# Mutating a nanobody against a putative quinol monooxygenase

The target is a putative quinol monooxygenase from an uncultured Oscillibacter species, and the chain used here may be one domain of the protein. The site is a stretch of β-strand and a neighbouring helix. All structures and binding effects described here are computed predictions, not experimental findings.

Target sequence: MIILHVSYTLKDPRQRSFFCAALAEEGVLSATRREEGCREYRLFFPADREEEAFLLEIWDDPVSMAAHKATKQFYRLQELKTGYVLATAVKKYELPGIAH

Starting nanobody: DVQLVESGGGLVQPGGSLRLSCAASGDPFILKKMGWYRQAPGKQRELVATINSDGSTNYADSVKGRFTISRDNAKNTVYLQMNSLRPEDTAVYYCNAQFDYSPDEEKEYWGQGTLVTVSS

A model of the two together, with the target as the first chain:
Amino acid sequence: MIILHVSYTLKDPRQRSFFCAALAEEGVLSATRREEGCREYRLFFPADREEEAFLLEIWDDPVSMAAHKATKQFYRLQELKTGYVLATAVKKYELPGIAH
Amino acid sequence: DVQLVESGGGLVQPGGSLRLSCAASGDPFILKKMGWYRQAPGKQRELVATINSDGSTNYADSVKGRFTISRDNAKNTVYLQMNSLRPEDTAVYYCNAQFDYSPDEEKEYWGQGTLVTVSS
């Protein structure tokens, strides 16, 4: 099981709102949640950091994660980041997997 | 955290030259790759040039032979020397840096951008 803590730093709080709304409205979040091996794909606003967004990803295994990186919704996320995101931090946690 | 600060943008005549600088500051610095991207009005951000930690480079076809990326690791700075500038090079230029603090931790940063205008 793979857990990703993804932190985005946006240009300002308004750009955070626009970025996250675009991800929801364009179906990036919903399409990713439907992928094989996706257990969690959820966006949060940190209560104490108004220019940051946090994305929680949980994947079954490395194969599912590699398949995700070839999807339309993944590439759309990368495009949207170019207009909004100043920094991306990814921290990965690997735990013993549960059979699917 | 790390901040990227671009400088060197401005107004220049066609055929002129500019040198962009991007200084990285903050926590101890382990670079995998740095680069320059640009965004013209109404267009998507596009790659201009990248330079890896080993000094290897990559250029967009539209800038090969005119632009040179280089880095000064002691200053944590990347440069873009832009020669033979054309009106189509007009854009906001963004610095990008990717850092690897550990096998399980990666970070990517963007600068705020510096405007380059090539106009007669």

Residues are numbered sequentially along each chain, not by an antibody scheme. The target's strand runs from L86 toward E94, and the helix presents R76, E79, K81 and T82, with loop residues K11 and V85 nearby.

In the starting model, the nanobody's CDR3 lies along this strand. Binder residues D104, E106, E108 and W110 form backbone-to-backbone hydrogen bonds with target K92, V90, T88 and L86, respectively, the alternating pattern of paired β-strands. Between them, binder K107 rests against target A89 and binder Y109 against target A87. In the framework, R45 lies against target T82 and hydrogen bonds to its backbone.

Each round mutates the best design so far and is compared with it. All mutations are in the binder.

## Round 1: N52T/E108L

N52, in CDR2, has no stable contact with the target, while E108, in CDR3, pairs its backbone with target T88. The combination is predicted to be strongly deleterious, and the starting design is retained.

The variant cannot be placed reliably on the target. Leucine can still form backbone hydrogen bonds, so the missing glutamate side chain may matter, although N52T could also contribute.

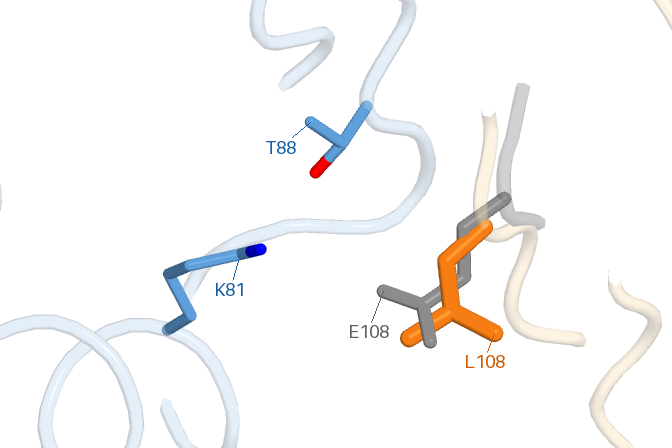
E108L laid onto the earlier design's pose, with the old side chain in gray, the new one in orange, and target K81 and T88 in blue. Only one of the repeated predictions is pictured each time, with dashes for its possible hydrogen bonds; the discussion ignores those that don't recur across predictions.

## Round 2: E108L/Y109V

E108L is now joined by a mutation of Y109, which rests against target A87. The variant ranks far worse and is dropped.

Again no dependable binding geometry emerges. Valine suits a β-strand but offers much less surface than tyrosine, so this pair may sacrifice both a useful charge and the cover over A87.

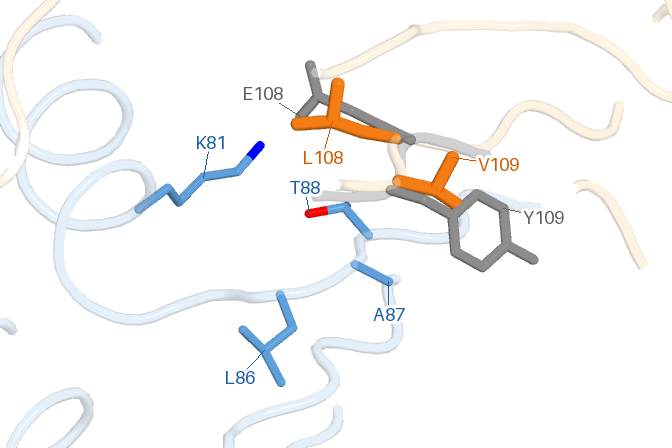
E108L/Y109V beside target K81, L86, A87 and T88.

## Round 3: M34E/K107V/E108L

M34, in CDR1, makes no lasting target contact. K107 lies against target A89, and E108 pairs with T88. Together, the mutations are predicted to be highly damaging, and none is kept.

The placement is too uncertain to assign contacts. E108L recurs in each poor result up to here, which makes it a suspect. Position 34 also usually faces the nanobody core, where a charge would be hard to accommodate.

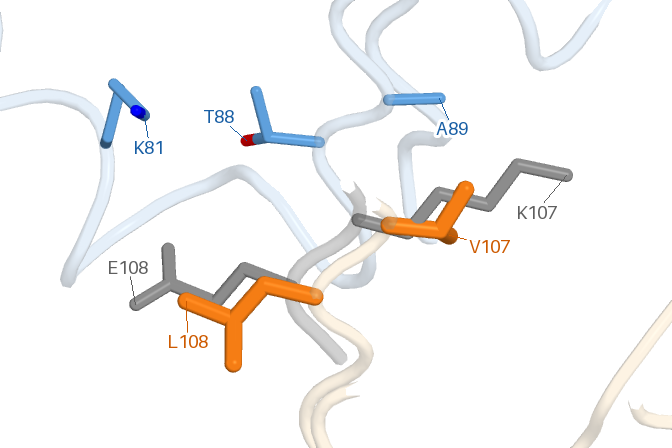
K107V and E108L near target K81, T88 and A89.

## Round 4: E105L/E108Y/Y109F

E105 only grazes target V90, whereas E108 and Y109 sit opposite T88 and A87. The modelled interface deteriorates sharply, so the start remains the best design so far.

No well-defined complex is obtained. Y109F removes only a hydroxyl, but it arrives with the loss of two acidic side chains, so this round cannot show whether phenylalanine alone would serve.

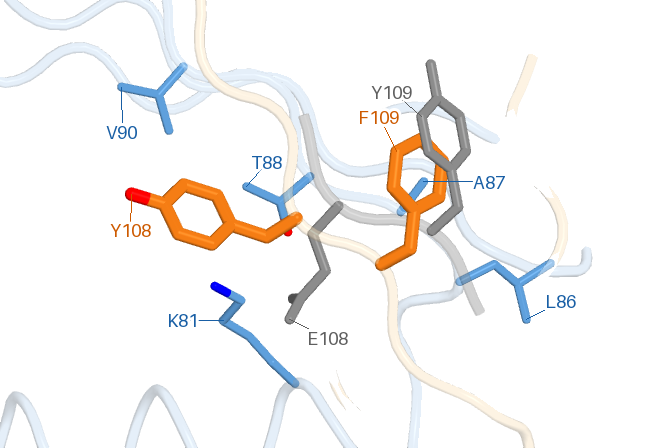
E108Y and Y109F with target K81, L86, A87, T88 and V90.

## Round 5: E106D/Y109I

E106 pairs its backbone with target V90, and Y109 covers A87. A large deleterious effect is predicted, and the pair is set aside.

The model finds no convincing position for the binder. Aspartate preserves the charge but favors β-structure less than glutamate does, while isoleucine lacks the broad face of a ring. Either could loosen the pairing.

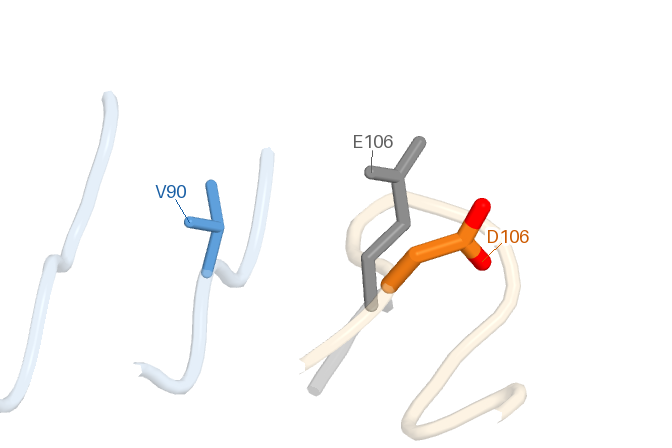
E106D laid onto the earlier design's pose, next to target V90.

## Round 6: D104S/Y109D

D104 lies against target K92 and pairs with its backbone, but also sits near the like charge of target E94. Y109 is the partner of A87. This variant ranks much worse than the start, which stays in place.

Its binding mode is unresolved. Serine would remove any repulsion from E94, along with any attraction to K92. Aspartate at 109 would put a charge against an alanine methyl group, probably a poor match.

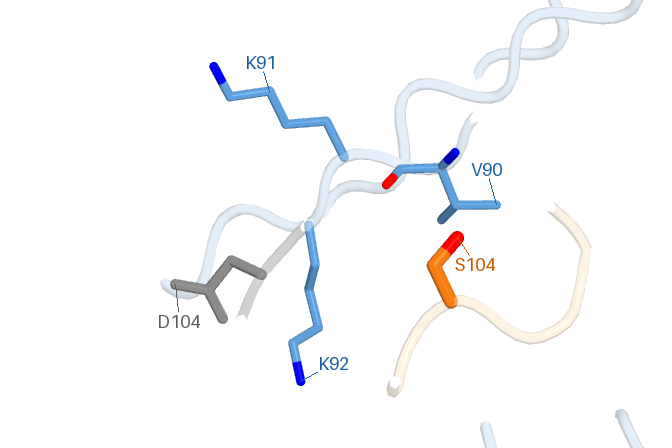
D104S laid onto the earlier design's pose, with target V90, K91 and K92.

## Round 7: D104T/Y109S

The same positions, facing target K92 and A87, now both take small hydroxyl-bearing side chains. The prediction is severely damaging, and neither mutation goes forward.

The binder again has no trustworthy placement. Since serine is neutral, an unwanted charge at 109 cannot be the whole explanation for these two rounds. What they share is the loss of the acid at 104 and the ring at 109.

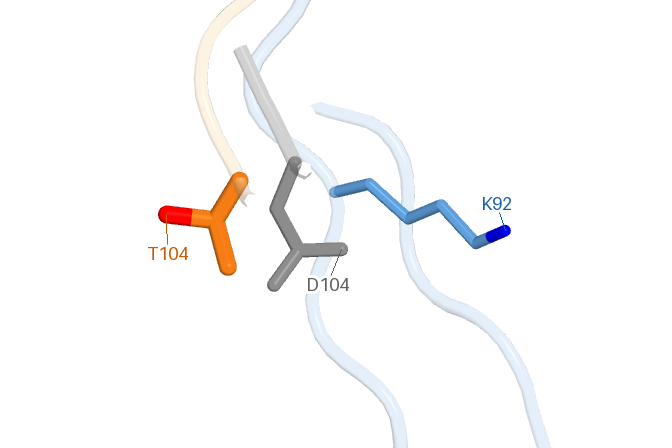
D104T beside target K92.

## Round 8: E106P/E108Q

Both glutamates make backbone hydrogen bonds, E106 with target V90 and E108 with T88. The design ranks far below the start and is discarded.

No reliable complex is predicted. Proline has no backbone NH to donate and fits poorly within a paired strand, a plausible cause. Its presence obscures the effect of E108Q, which keeps glutamate's shape without its charge.

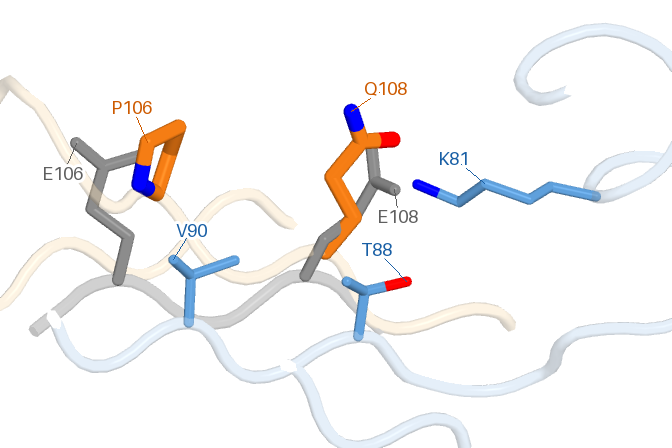
E106P/E108Q laid onto the earlier design's pose, with target K81, T88 and V90.

## Round 9: E108M/Y109M

Methionine replaces both the residue paired with target T88 and the one resting on A87. The change is predicted to be deleterious, though less severely than the preceding ones, and the start is retained.

The pose remains uncertain, so contacts cannot explain the smaller penalty. Long, flexible side chains may partly stand in for the originals while supplying neither charge nor ring.

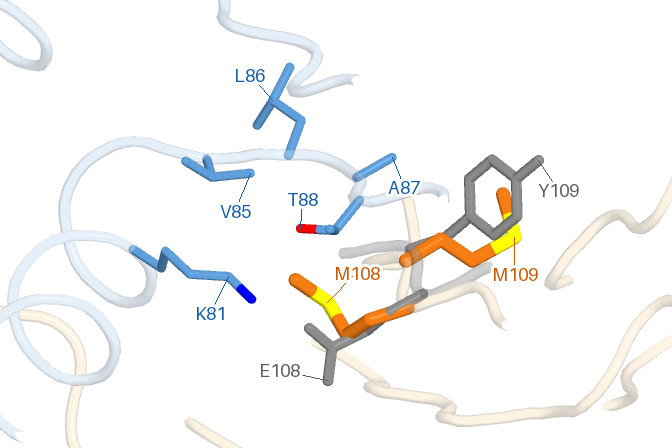
E108M/Y109M among target K81, V85, L86, A87 and T88.

## Round 10: K107L/Y109D

K107 and Y109 lie against the target's alanines, A89 and A87. The modelled interface deteriorates greatly, and the variant is dropped.

It yields no credible docked arrangement. Leucine is a chemically reasonable neighbour for alanine, so suspicion falls more on Y109D, also present in round 6, although the effects are not separated.

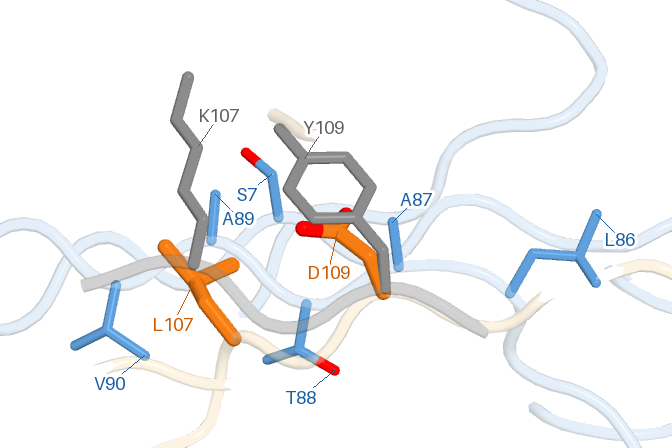
K107L/Y109D laid onto the earlier design's pose, with target S7 and L86 through V90.

## Round 11: E105Y/K107V

E105 makes only glancing contact with target V90, and K107 rests against A89. The pair is predicted to be beneficial and is carried forward as the best design so far.

Y105 now lies against target K91, where its ring can cover the lysine's hydrocarbon chain. V107 keeps the A89 contact with a compact, nonpolar side chain. Both residues favor β-structure and may steady the pairing, but neither can take sole credit. K107V also appears in round 3, which suggests that its companions caused that loss.

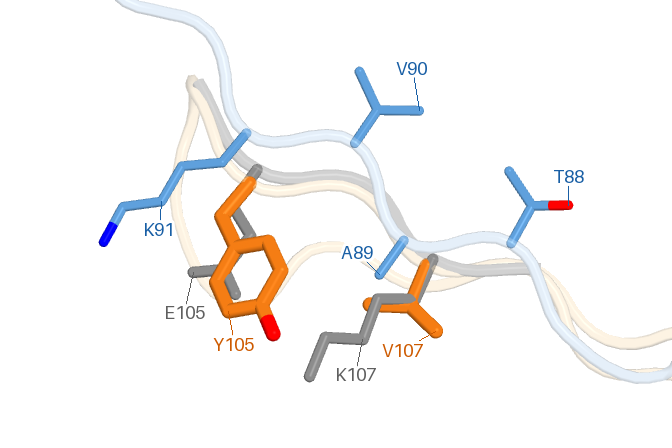
E105Y/K107V along target T88, A89, V90 and K91.

## Round 12: F29S/L31V/N58K

F29 and L31 belong to CDR1 and N58 to CDR2, and none has a persistent target contact. The variant ranks better, so all three mutations join Y105 and V107.

The new residues also stay out of the interface, and contacts do not explain the gain. An indirect effect on the nanobody's loops is possible.

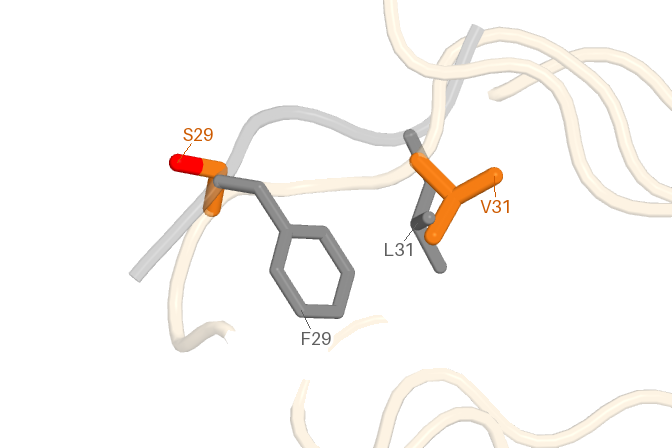
F29S and L31V, with no target residue close enough to be drawn.

## Round 13: D104W/V107F

In the best design so far, D104 forms a salt bridge with target K92 as well as pairing with its backbone, and it remains near E94. V107 contacts A89. Placing aromatics at both positions is predicted to be very damaging, and the round 12 design stands.

The complex is no longer well defined. Tryptophan cannot form the salt bridge, and either large ring might crowd the paired strands.

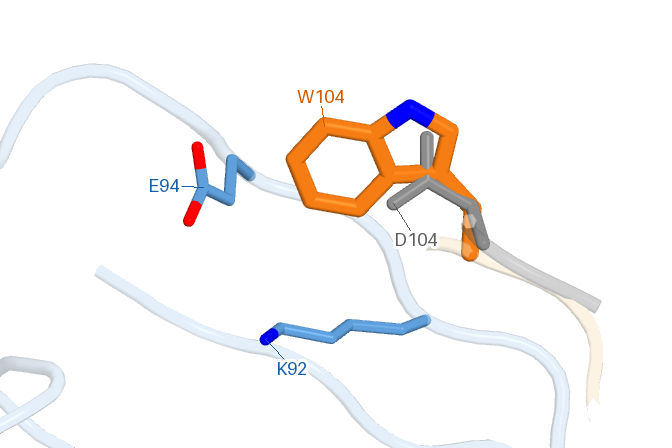
D104W near target K92 and E94.

## Round 14: D104S/Y105H

D104 holds target K92 through both backbone and charge, while Y105 lies against K91. The variant ranks far worse and is not kept.

The binder adopts a different pose. S104 pairs with the backbone of target E94 instead of K92, and H105 contacts and hydrogen bonds to target Y93. Both have moved two residues along the strand, suggesting that the original side chains help set the register, meaning which residue pairs with which.

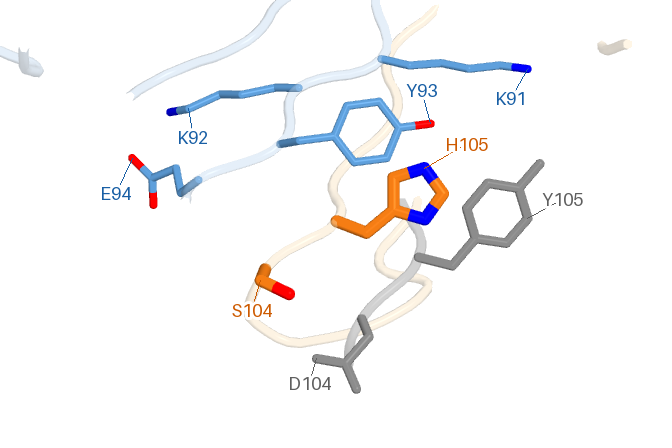
D104S/Y105H with the old binder laid onto the new pose, beside target K91, K92, Y93 and E94.

## Round 15: D104A/E108D/Y109R

In the best design so far, D104 and E108 form salt bridges with target K92 and K81, alongside their backbone bonds. Y109 covers A87. The three mutations together are predicted to be deleterious, and the round 12 design is retained.

A104 and D108 keep the backbone bonds to K92 and T88, and R109 still rests on A87, but both salt bridges disappear. Alanine has no charge, and aspartate is probably too short to reach K81. That would fit the earlier losses with uncharged residues at 108, although this position is never changed alone.

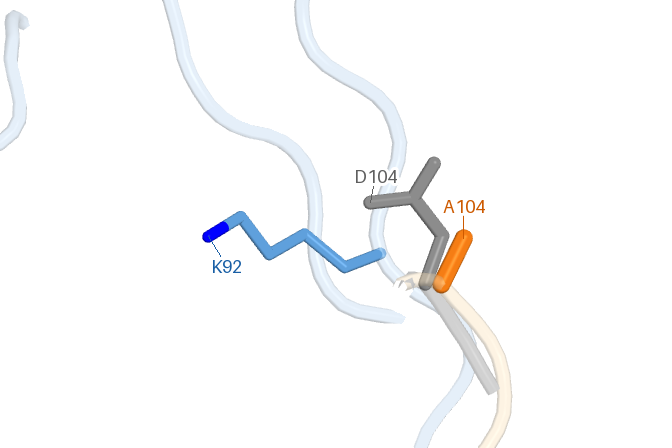
D104A next to target K92.

## Round 16: Y105S/Y109K

These tyrosines lie against target K91 and A87, respectively. The modelled interface deteriorates markedly, and both tyrosines are kept.

The pose shifts, with S105 only brushing target V90 and K91, and K109 only brushing L86 and A87. The acids at 104 and 108 are unchanged, so they appear insufficient without close side-chain packing along the strand.

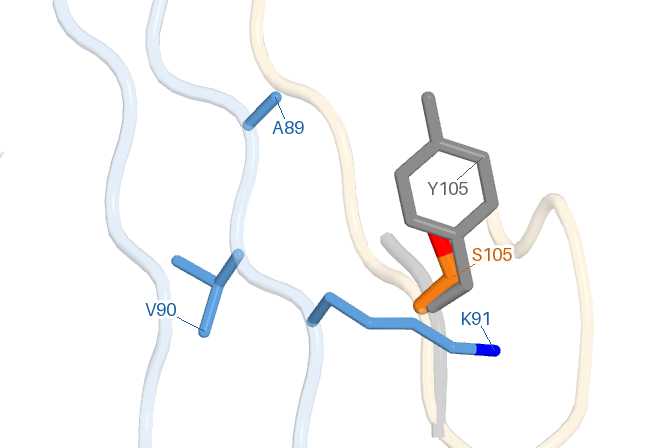
Y105S near target A89, V90 and K91.

## Round 17: V107E/E108L

V107 contacts target A89, and E108 pairs with T88 while reaching K81. This variant ranks much worse, leaving the round 12 design in place.

No dependable pose is found. The mutations in effect move the glutamate back by one residue and preserve the net charge. Because strand side chains alternate between faces, E107 would probably meet nonpolar A89 and be unable to serve K81.

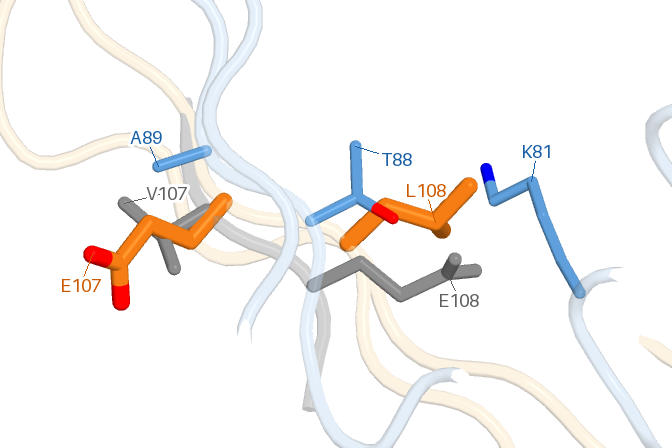
V107E/E108L with target K81, T88 and A89.

## Round 18: I30R/T57I

I30, in CDR1, and T57, in CDR2, make no sustained contact with the target. The pair is predicted to be advantageous, and both mutations are kept.

Neither R30 nor I57 gains a stable contact, so the interface offers no explanation for the improvement.

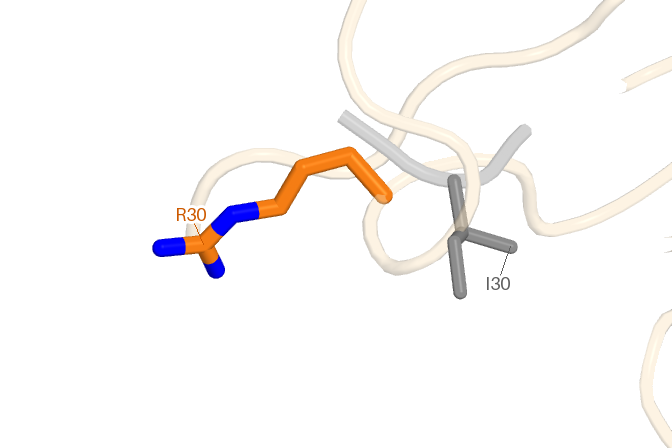
I30R, with no target residue near enough to be drawn.

## The resulting design

The round 18 design is the best overall. It carries F29S/I30R/L31V/T57I/N58K/E105Y/K107V, ranks far better than the start, and has a confidently predicted interface.

Final nanobody: DVQLVESGGGLVQPGGSLRLSCAASGDPSRVKKMGWYRQAPGKQRELVATINSDGSIKYADSVKGRFTISRDNAKNTVYLQMNSLRPEDTAVYYCNAQFDYSPDYEVEYWGQGTLVTVSS

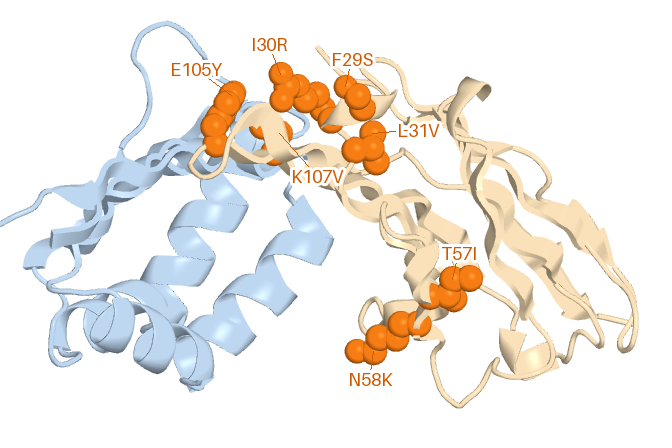
The whole final complex, with the target in pale blue, the binder in pale orange, and side chains that differ from the start as orange spheres.

## What this target wants from a binder

The predictions favor a strand that pairs with target L86 through K92, using the backbones of binder positions 104, 106, 108 and 110. Framework W110 also rests against target L86, and R45 engages target T82, though neither is varied here.

On the binder, they favor aspartate at 104 for target K92, despite nearby E94, and glutamate at 108, long enough to reach target K81. Between the backbone bonds, they favor tyrosine at 105 against K91, compact valine at 107 against A89, and tyrosine at 109 over A87. Glutamate remains the best-supported choice at 106. The retained CDR1 and CDR2 mutations come with predicted gains but have no direct role at the interface.

The models argue against proline within the paired strand, bulky aromatics at 104 and 107 together, charges facing the target's alanines, and small replacements for the tyrosines. Every variant that ranks worse alters at least one of binder D104, E108 and Y109. Since all mutations are made in combination, their individual roles remain inferences, but these are the residues the predictions most favor preserving.